Interviewer: The target is a bacterial methylated-DNA--protein-cysteine methyltransferase: MSSIFQSIHKLVAKIPPGRVATYGQIAAMLGVPGGARTVGWAMHGLPEGSEVPWHRVVGAGGLVRLPEFEGKAVQVILLRQEDVEVDGRGRIDLERFQWTAE

The starting nanobody, numbered sequentially, is: QVQLQESGGGLVQPGGSLRLSCAASGFTFRNAIMSWVRQAPGEGREWVSFIIISVDATHYADSVKGRFTIARDNVKNTLYLLMDSLKSDDTAVYYCAKEKNPVNFGRNADWGQGTQVTVSS

Designer: Every structure and every change in binding here is computed, not measured.

Interviewer: What does F105W, in the binder's CDR3, do?

Designer: Predicted binding is reduced. Neither the start nor this mutant settles reliably on the target, so contacts cannot explain why. The start remains the running best.

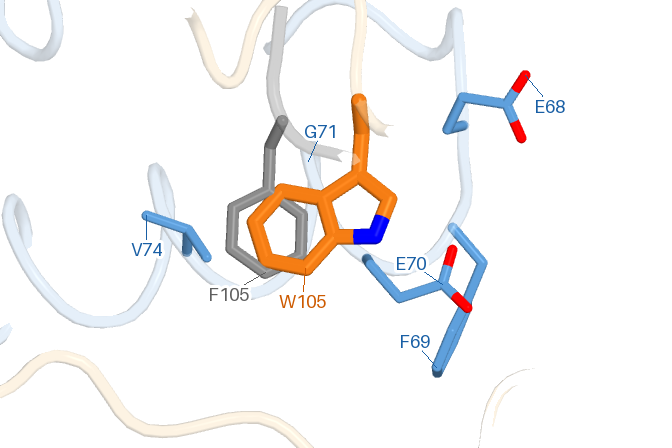
F105W near target E68, F69, E70, G71 and V74, with the old side chain gray, the new one orange and target residues blue. Here and below, any dashes link polar atoms that lie close in one sampled model; some don't hold up in repeat predictions, and the text doesn't count them.

Interviewer: And N104R, next door?

Designer: Predicted binding is greatly improved. Where the asparagine version has no dependable placement, this mutant docks with R104 against target H44, in a helix. Arginine's reach and positive charge may suit a site with several glutamates. This becomes the running best.

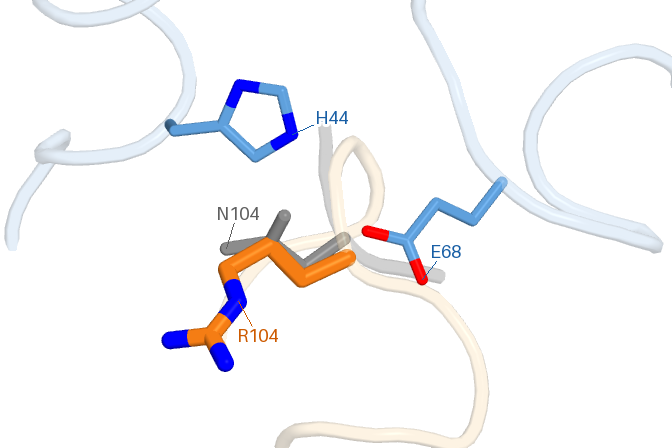
N104R beside target H44 and E68.

Interviewer: With R104 in place, what about F105N?

Designer: It sharply reduces predicted binding. Binder F105 lies on target E70, G71 and V74, and with asparagine the docking becomes uncertain. Glycine leaves an open patch on a helix, which a flat ring probably covers better than a small polar amide.

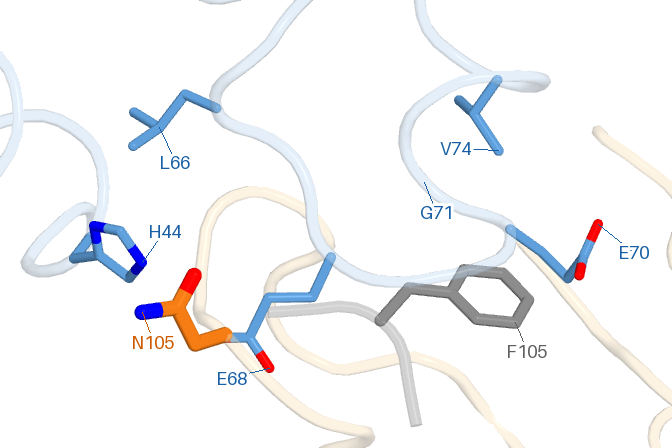
F105N laid onto the earlier pose, near target E70, G71 and V74.

Interviewer: How does K98Y, at the base of CDR3, fare?

Designer: Predicted binding is improved, and the mutation is kept. Lysine's salt bridge with target E48 gives way to a tyrosine that both hydrogen-bonds to that glutamate and rests against it. Binder D110 also stops sitting close to E48, so relief of charge repulsion may contribute.

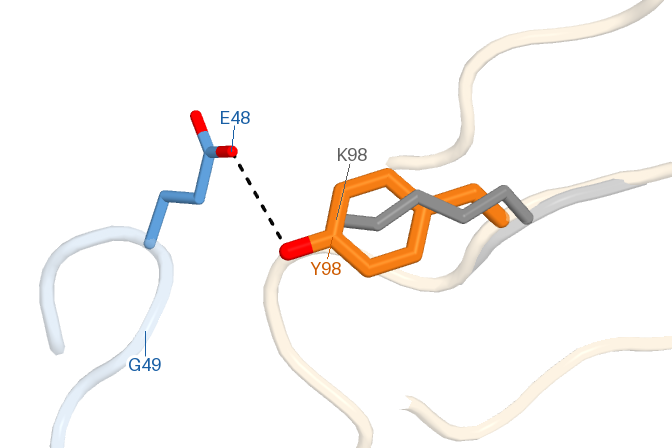
K98Y beside target E48 and G49.

Interviewer: What happens with I52F in CDR2?

Designer: Predicted binding is much reduced. Binder I52 nestles against V74, I77 and L78, a hydrophobic face of a target helix, whereas the mutant has no reliable placement. Phenylalanine is hydrophobic too, so the problem is probably size or shape.

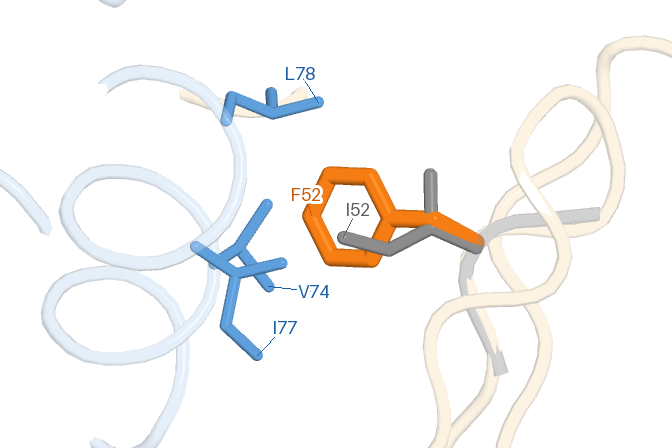
I52F laid onto the earlier pose, with target V74, I77 and L78.

Interviewer: Back in CDR3, what about N101R?

Designer: That greatly reduces predicted binding. Binder N101 hydrogen-bonds to the backbone of target M43 and H44. With arginine, no convincing complex emerges. A short amide can sit close to a backbone, where a long, charged side chain likely cannot reproduce the geometry.

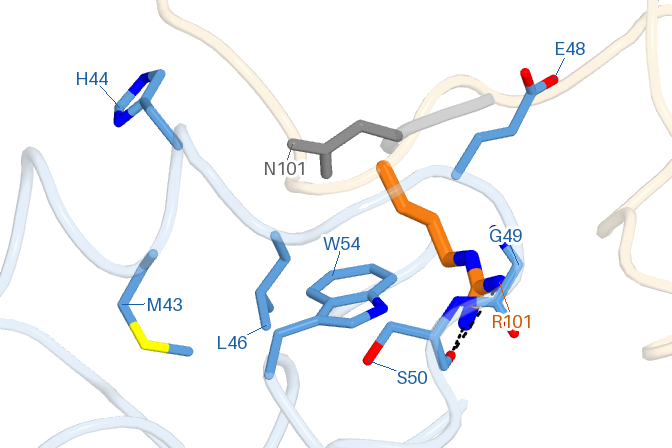
N101R among target M43, H44, L46, E48 and W54.

Interviewer: And its neighbor, K100H?

Designer: Predicted binding is reduced. Binder K100 leans on target E48, and histidine keeps that contact while adding a hydrogen bond, so the contacts alone don't explain the drop. Perhaps lysine's positive charge suits the glutamate better than a mostly neutral ring.

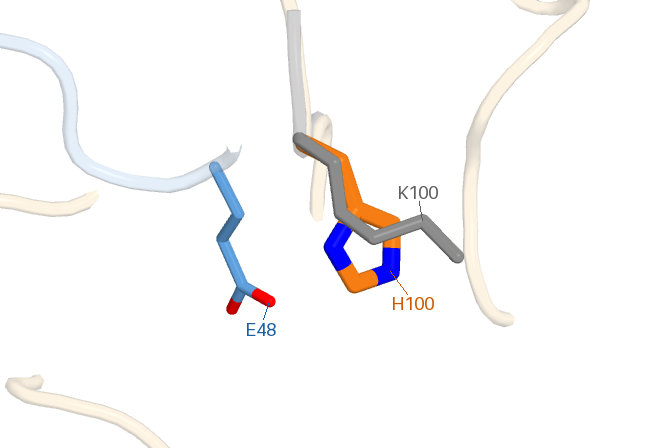
K100H beside target E48.

Interviewer: What does V103K do in the same loop?

Designer: It leaves predicted binding far lower. Binder V103 fits among target H44, W54 and L66, and its backbone hydrogen-bonds to that of target E68. The lysine mutant cannot be placed with confidence. This largely nonpolar pocket seems to favor a compact, uncharged side chain.

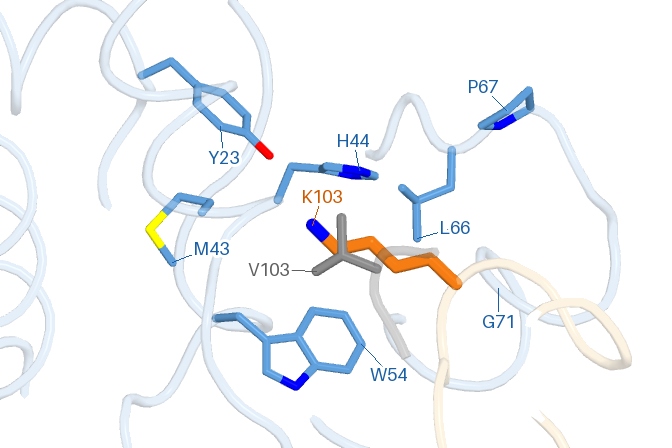
V103K among target M43, H44, W54 and L66.

Interviewer: How about R107K, further along CDR3?

Designer: Predicted binding is reduced. Binder R107 lies against target E68 and F69 and forms a salt bridge with E68. Lysine holds no lasting contact, and the backbone bond from binder V103 to E68 goes too. Charge alone appears insufficient, and arginine's flat guanidinium group may help seat the loop.

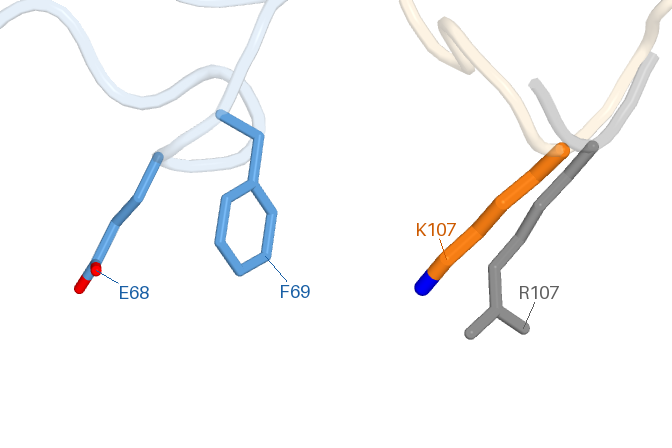
R107K beside target E68 and F69.

Interviewer: What comes of H59N in CDR2?

Designer: It improves predicted binding and joins N104R+K98Y in the running best. Histidine rests on target I77, while asparagine only grazes target E70 and A73. These contacts don't account for the gain, though a smaller residue might let the target helix settle more comfortably.

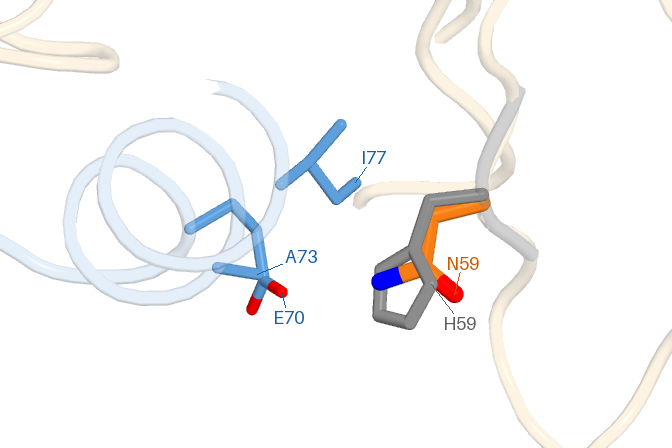
H59N near target E70, A73 and I77.

Interviewer: Returning to CDR3, what about R104L?

Designer: Predicted binding is reduced. In the running best, R104 touches target H44 and also forms a salt bridge with target E68. Leucine keeps only the H44 contact. Binder V103 loses its backbone bond to E68, and binder R107 comes off target F69, suggesting that R104 supports its neighbors.

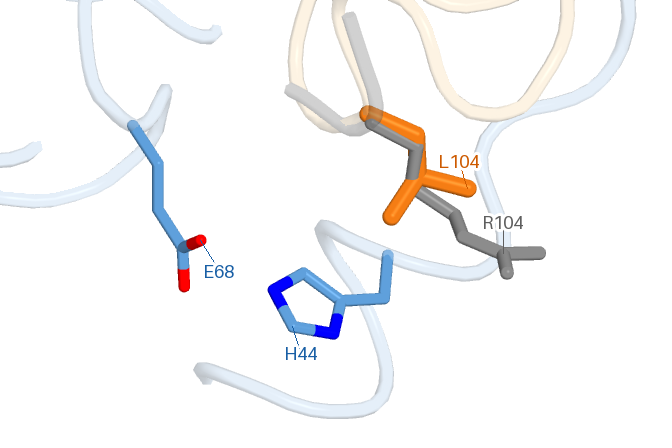
R104L beside target H44 and E68.

Interviewer: And P102H, also in CDR3?

Designer: The reduction in predicted binding is large. Binder P102 sits against target W54, and with histidine the docking is uncertain. Proline pairs well with aromatic rings and restricts the backbone, and a bulkier, polar histidine may disturb both roles.

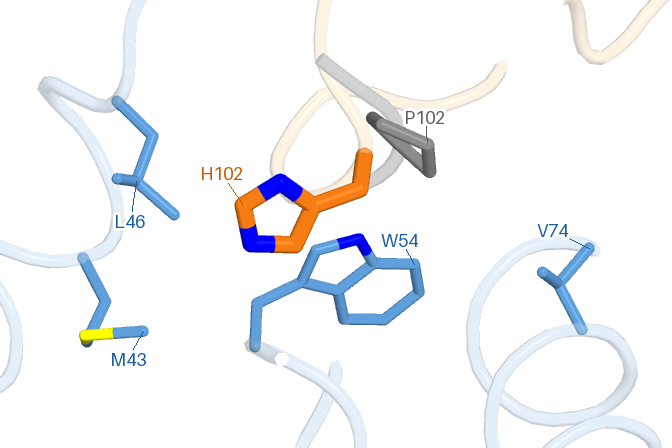
P102H among target M43, L46, W54 and V74.

Interviewer: What does G26F do in CDR1?

Designer: Predicted binding is strongly reduced, although neither residue makes steady contact with the target. Elsewhere, binder Y98 loses its hydrogen bond to target E48, binder N101 its bond to the target M43 backbone, and binder V103 its contact with target L66. The effect looks indirect, perhaps through a changed CDR1 shape.

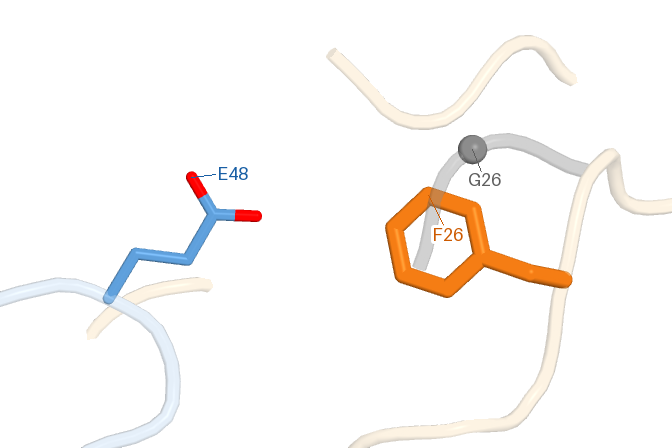
G26F with target E48, the old binder laid onto the new pose.

Interviewer: How does V103R in CDR3 compare with the running best?

Designer: It greatly reduces predicted binding. Arginine still touches target M43, W54 and L66, but lacks valine's contact with H44 and backbone bond with E68. Binder Y98 also leaves target E48, and binder N101 loses its bond to M43. As with lysine, a long, charged side chain probably unseats the loop.

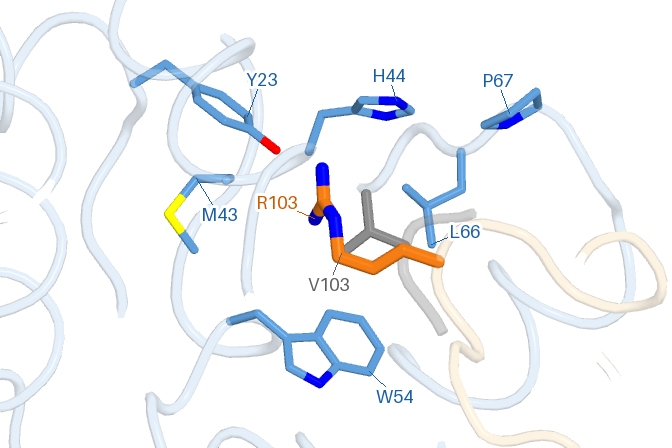
V103R among target M43, H44, W54 and L66.

Interviewer: What about I52V in CDR2?

Designer: Predicted binding is sharply reduced. Valine, one carbon smaller, reaches target V74 but no longer I77 or L78. Binder A57 picks up I77, yet binder Y98 loses its hydrogen bond to target E48, and binder V103 leaves target M43 and L66. Together with I52F, this suggests a close fit to isoleucine.

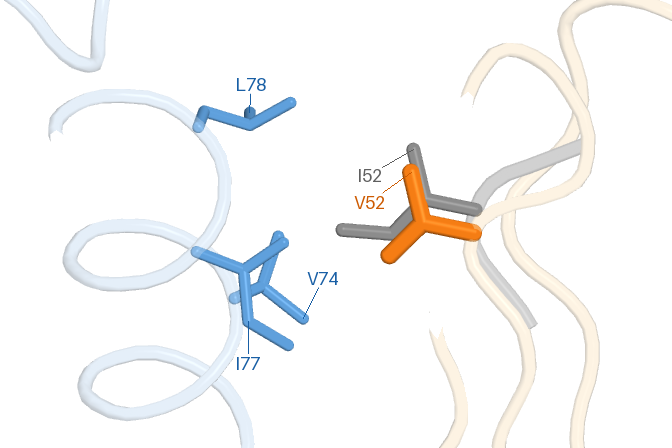
I52V beside target V74, I77 and L78.

Interviewer: And P102G in CDR3?

Designer: Here predicted binding is much reduced. Glycine removes the ring that meets target W54 and frees the backbone, and the mutant finds no dependable position. Since histidine also fares badly, proline's particular shape and stiffness probably matter.

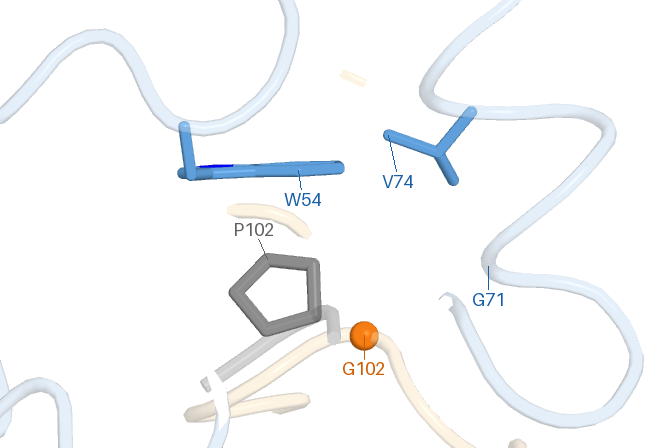
P102G laid onto the earlier pose, with target W54, G71 and V74.

Interviewer: What happens with G26E in CDR1?

Designer: Predicted binding is greatly reduced, again without steady target contact at this position. Binder N31 gains a hydrogen bond to the target S50 backbone, binder V55 meets target L78, and binder K100 forms a salt bridge with target E48. However, binder Y98 lets go of E48, and binder N101 loses its bond to target M43. Glycine may permit a backbone shape that neither glutamate nor phenylalanine adopts easily.

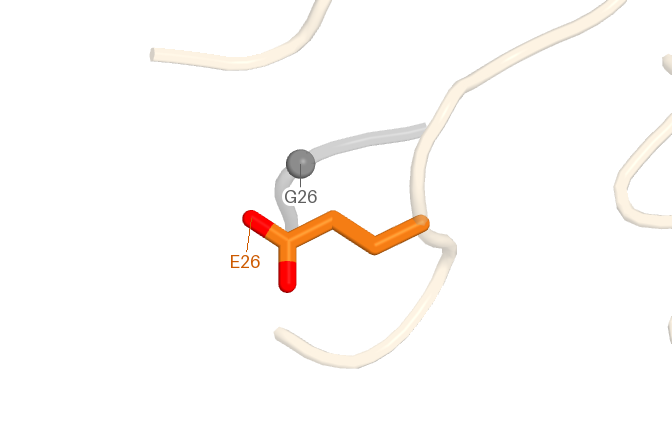
G26E, the old binder laid onto the new pose, with no target residue close enough to draw.

Interviewer: How does F105R in CDR3 fare?

Designer: It reduces predicted binding heavily. The phenyl ring covering target E70, G71 and V74 is gone, and the placement becomes unreliable despite nearby glutamates that might attract arginine. With asparagine also unfavorable, and tryptophan in the starting design, this patch seems to prefer a nonpolar ring of phenylalanine's size.

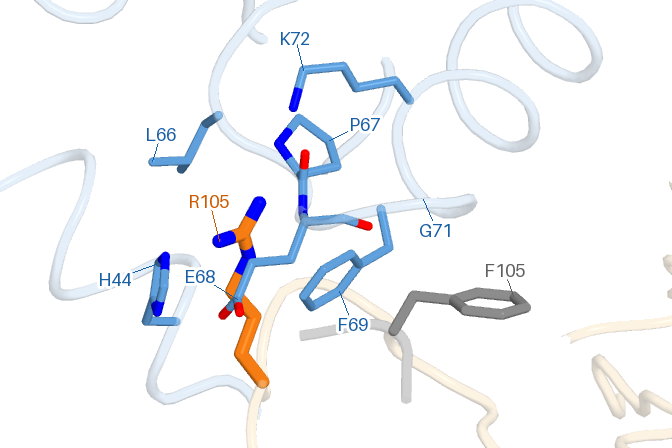
F105R laid onto the earlier pose, near target E68, F69, G71 and K72.

Interviewer: And V103W?

Designer: Predicted binding is greatly reduced. Tryptophan touches target M43, H44, W54 and L66, as valine does, and adds P67, but the backbone bond with target E68 disappears. Binder N101 loses its bond to M43, binder R104 its salt bridge with E68, and binder R107 its contact with target F69. All three replacements for valine are larger, so bulk is the likely common problem.

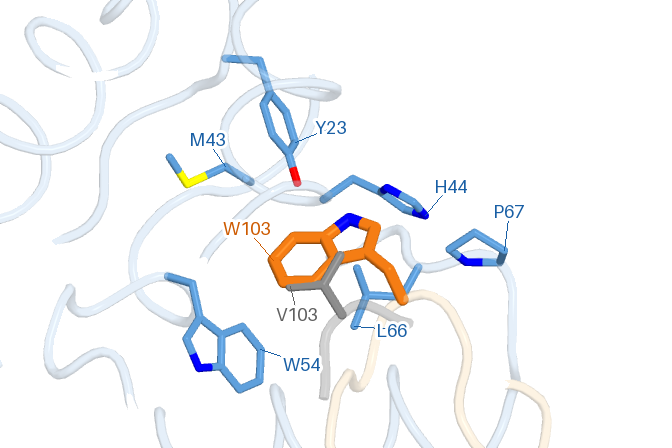
V103W among target M43, H44, W54, L66 and P67.

Interviewer: Which design is best overall?

Designer: It is H59N+K98Y+N104R, with a confidently modelled interface and predicted binding greatly improved over the start: QVQLQESGGGLVQPGGSLRLSCAASGFTFRNAIMSWVRQAPGEGREWVSFIIISVDATNYADSVKGRFTIARDNVKNTLYLLMDSLKSDDTAVYYCAYEKNPVRFGRNADWGQGTQVTVSS

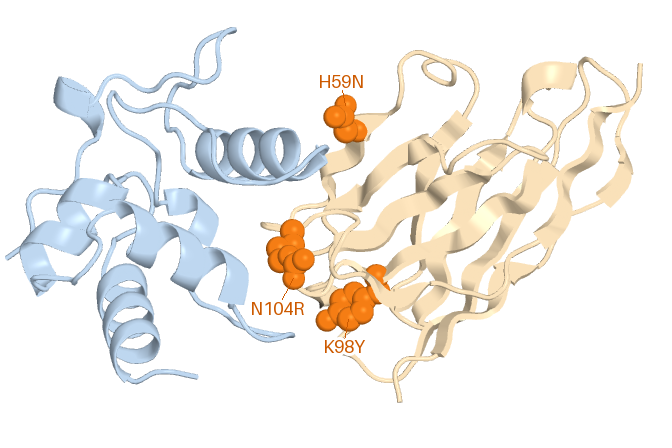
The whole final complex, with the target pale blue, the binder pale orange and the side chains that differ from the start as orange spheres.

Interviewer: What does this target want from a binder?

Designer: The predictions favor a closely fitted CDR3. That means a short amide at binder 101 for the backbone of target M43, H44 and L46, proline at 102 against target W54, compact valine at 103 among target M43, H44, W54 and L66, and phenylalanine at 105 over target G71.

Around this core, they favor specific partners for two target glutamates. Binder Y98 and K100 meet E48, while binder R104 and R107 form salt bridges with E68. The target helix from E70 to Q81 takes hydrophobic cover from binder I33, W47, F50, I52 and V55, though only I52 is varied here. Beside that patch, asparagine is preferred to histidine at binder 59.

In the binder, the predictions argue against enlarging V103, resizing I52, putting polar residues at 105, giving up either arginine, or replacing N101 or P102. They also favor keeping G26, even though it makes no steady contact with the target.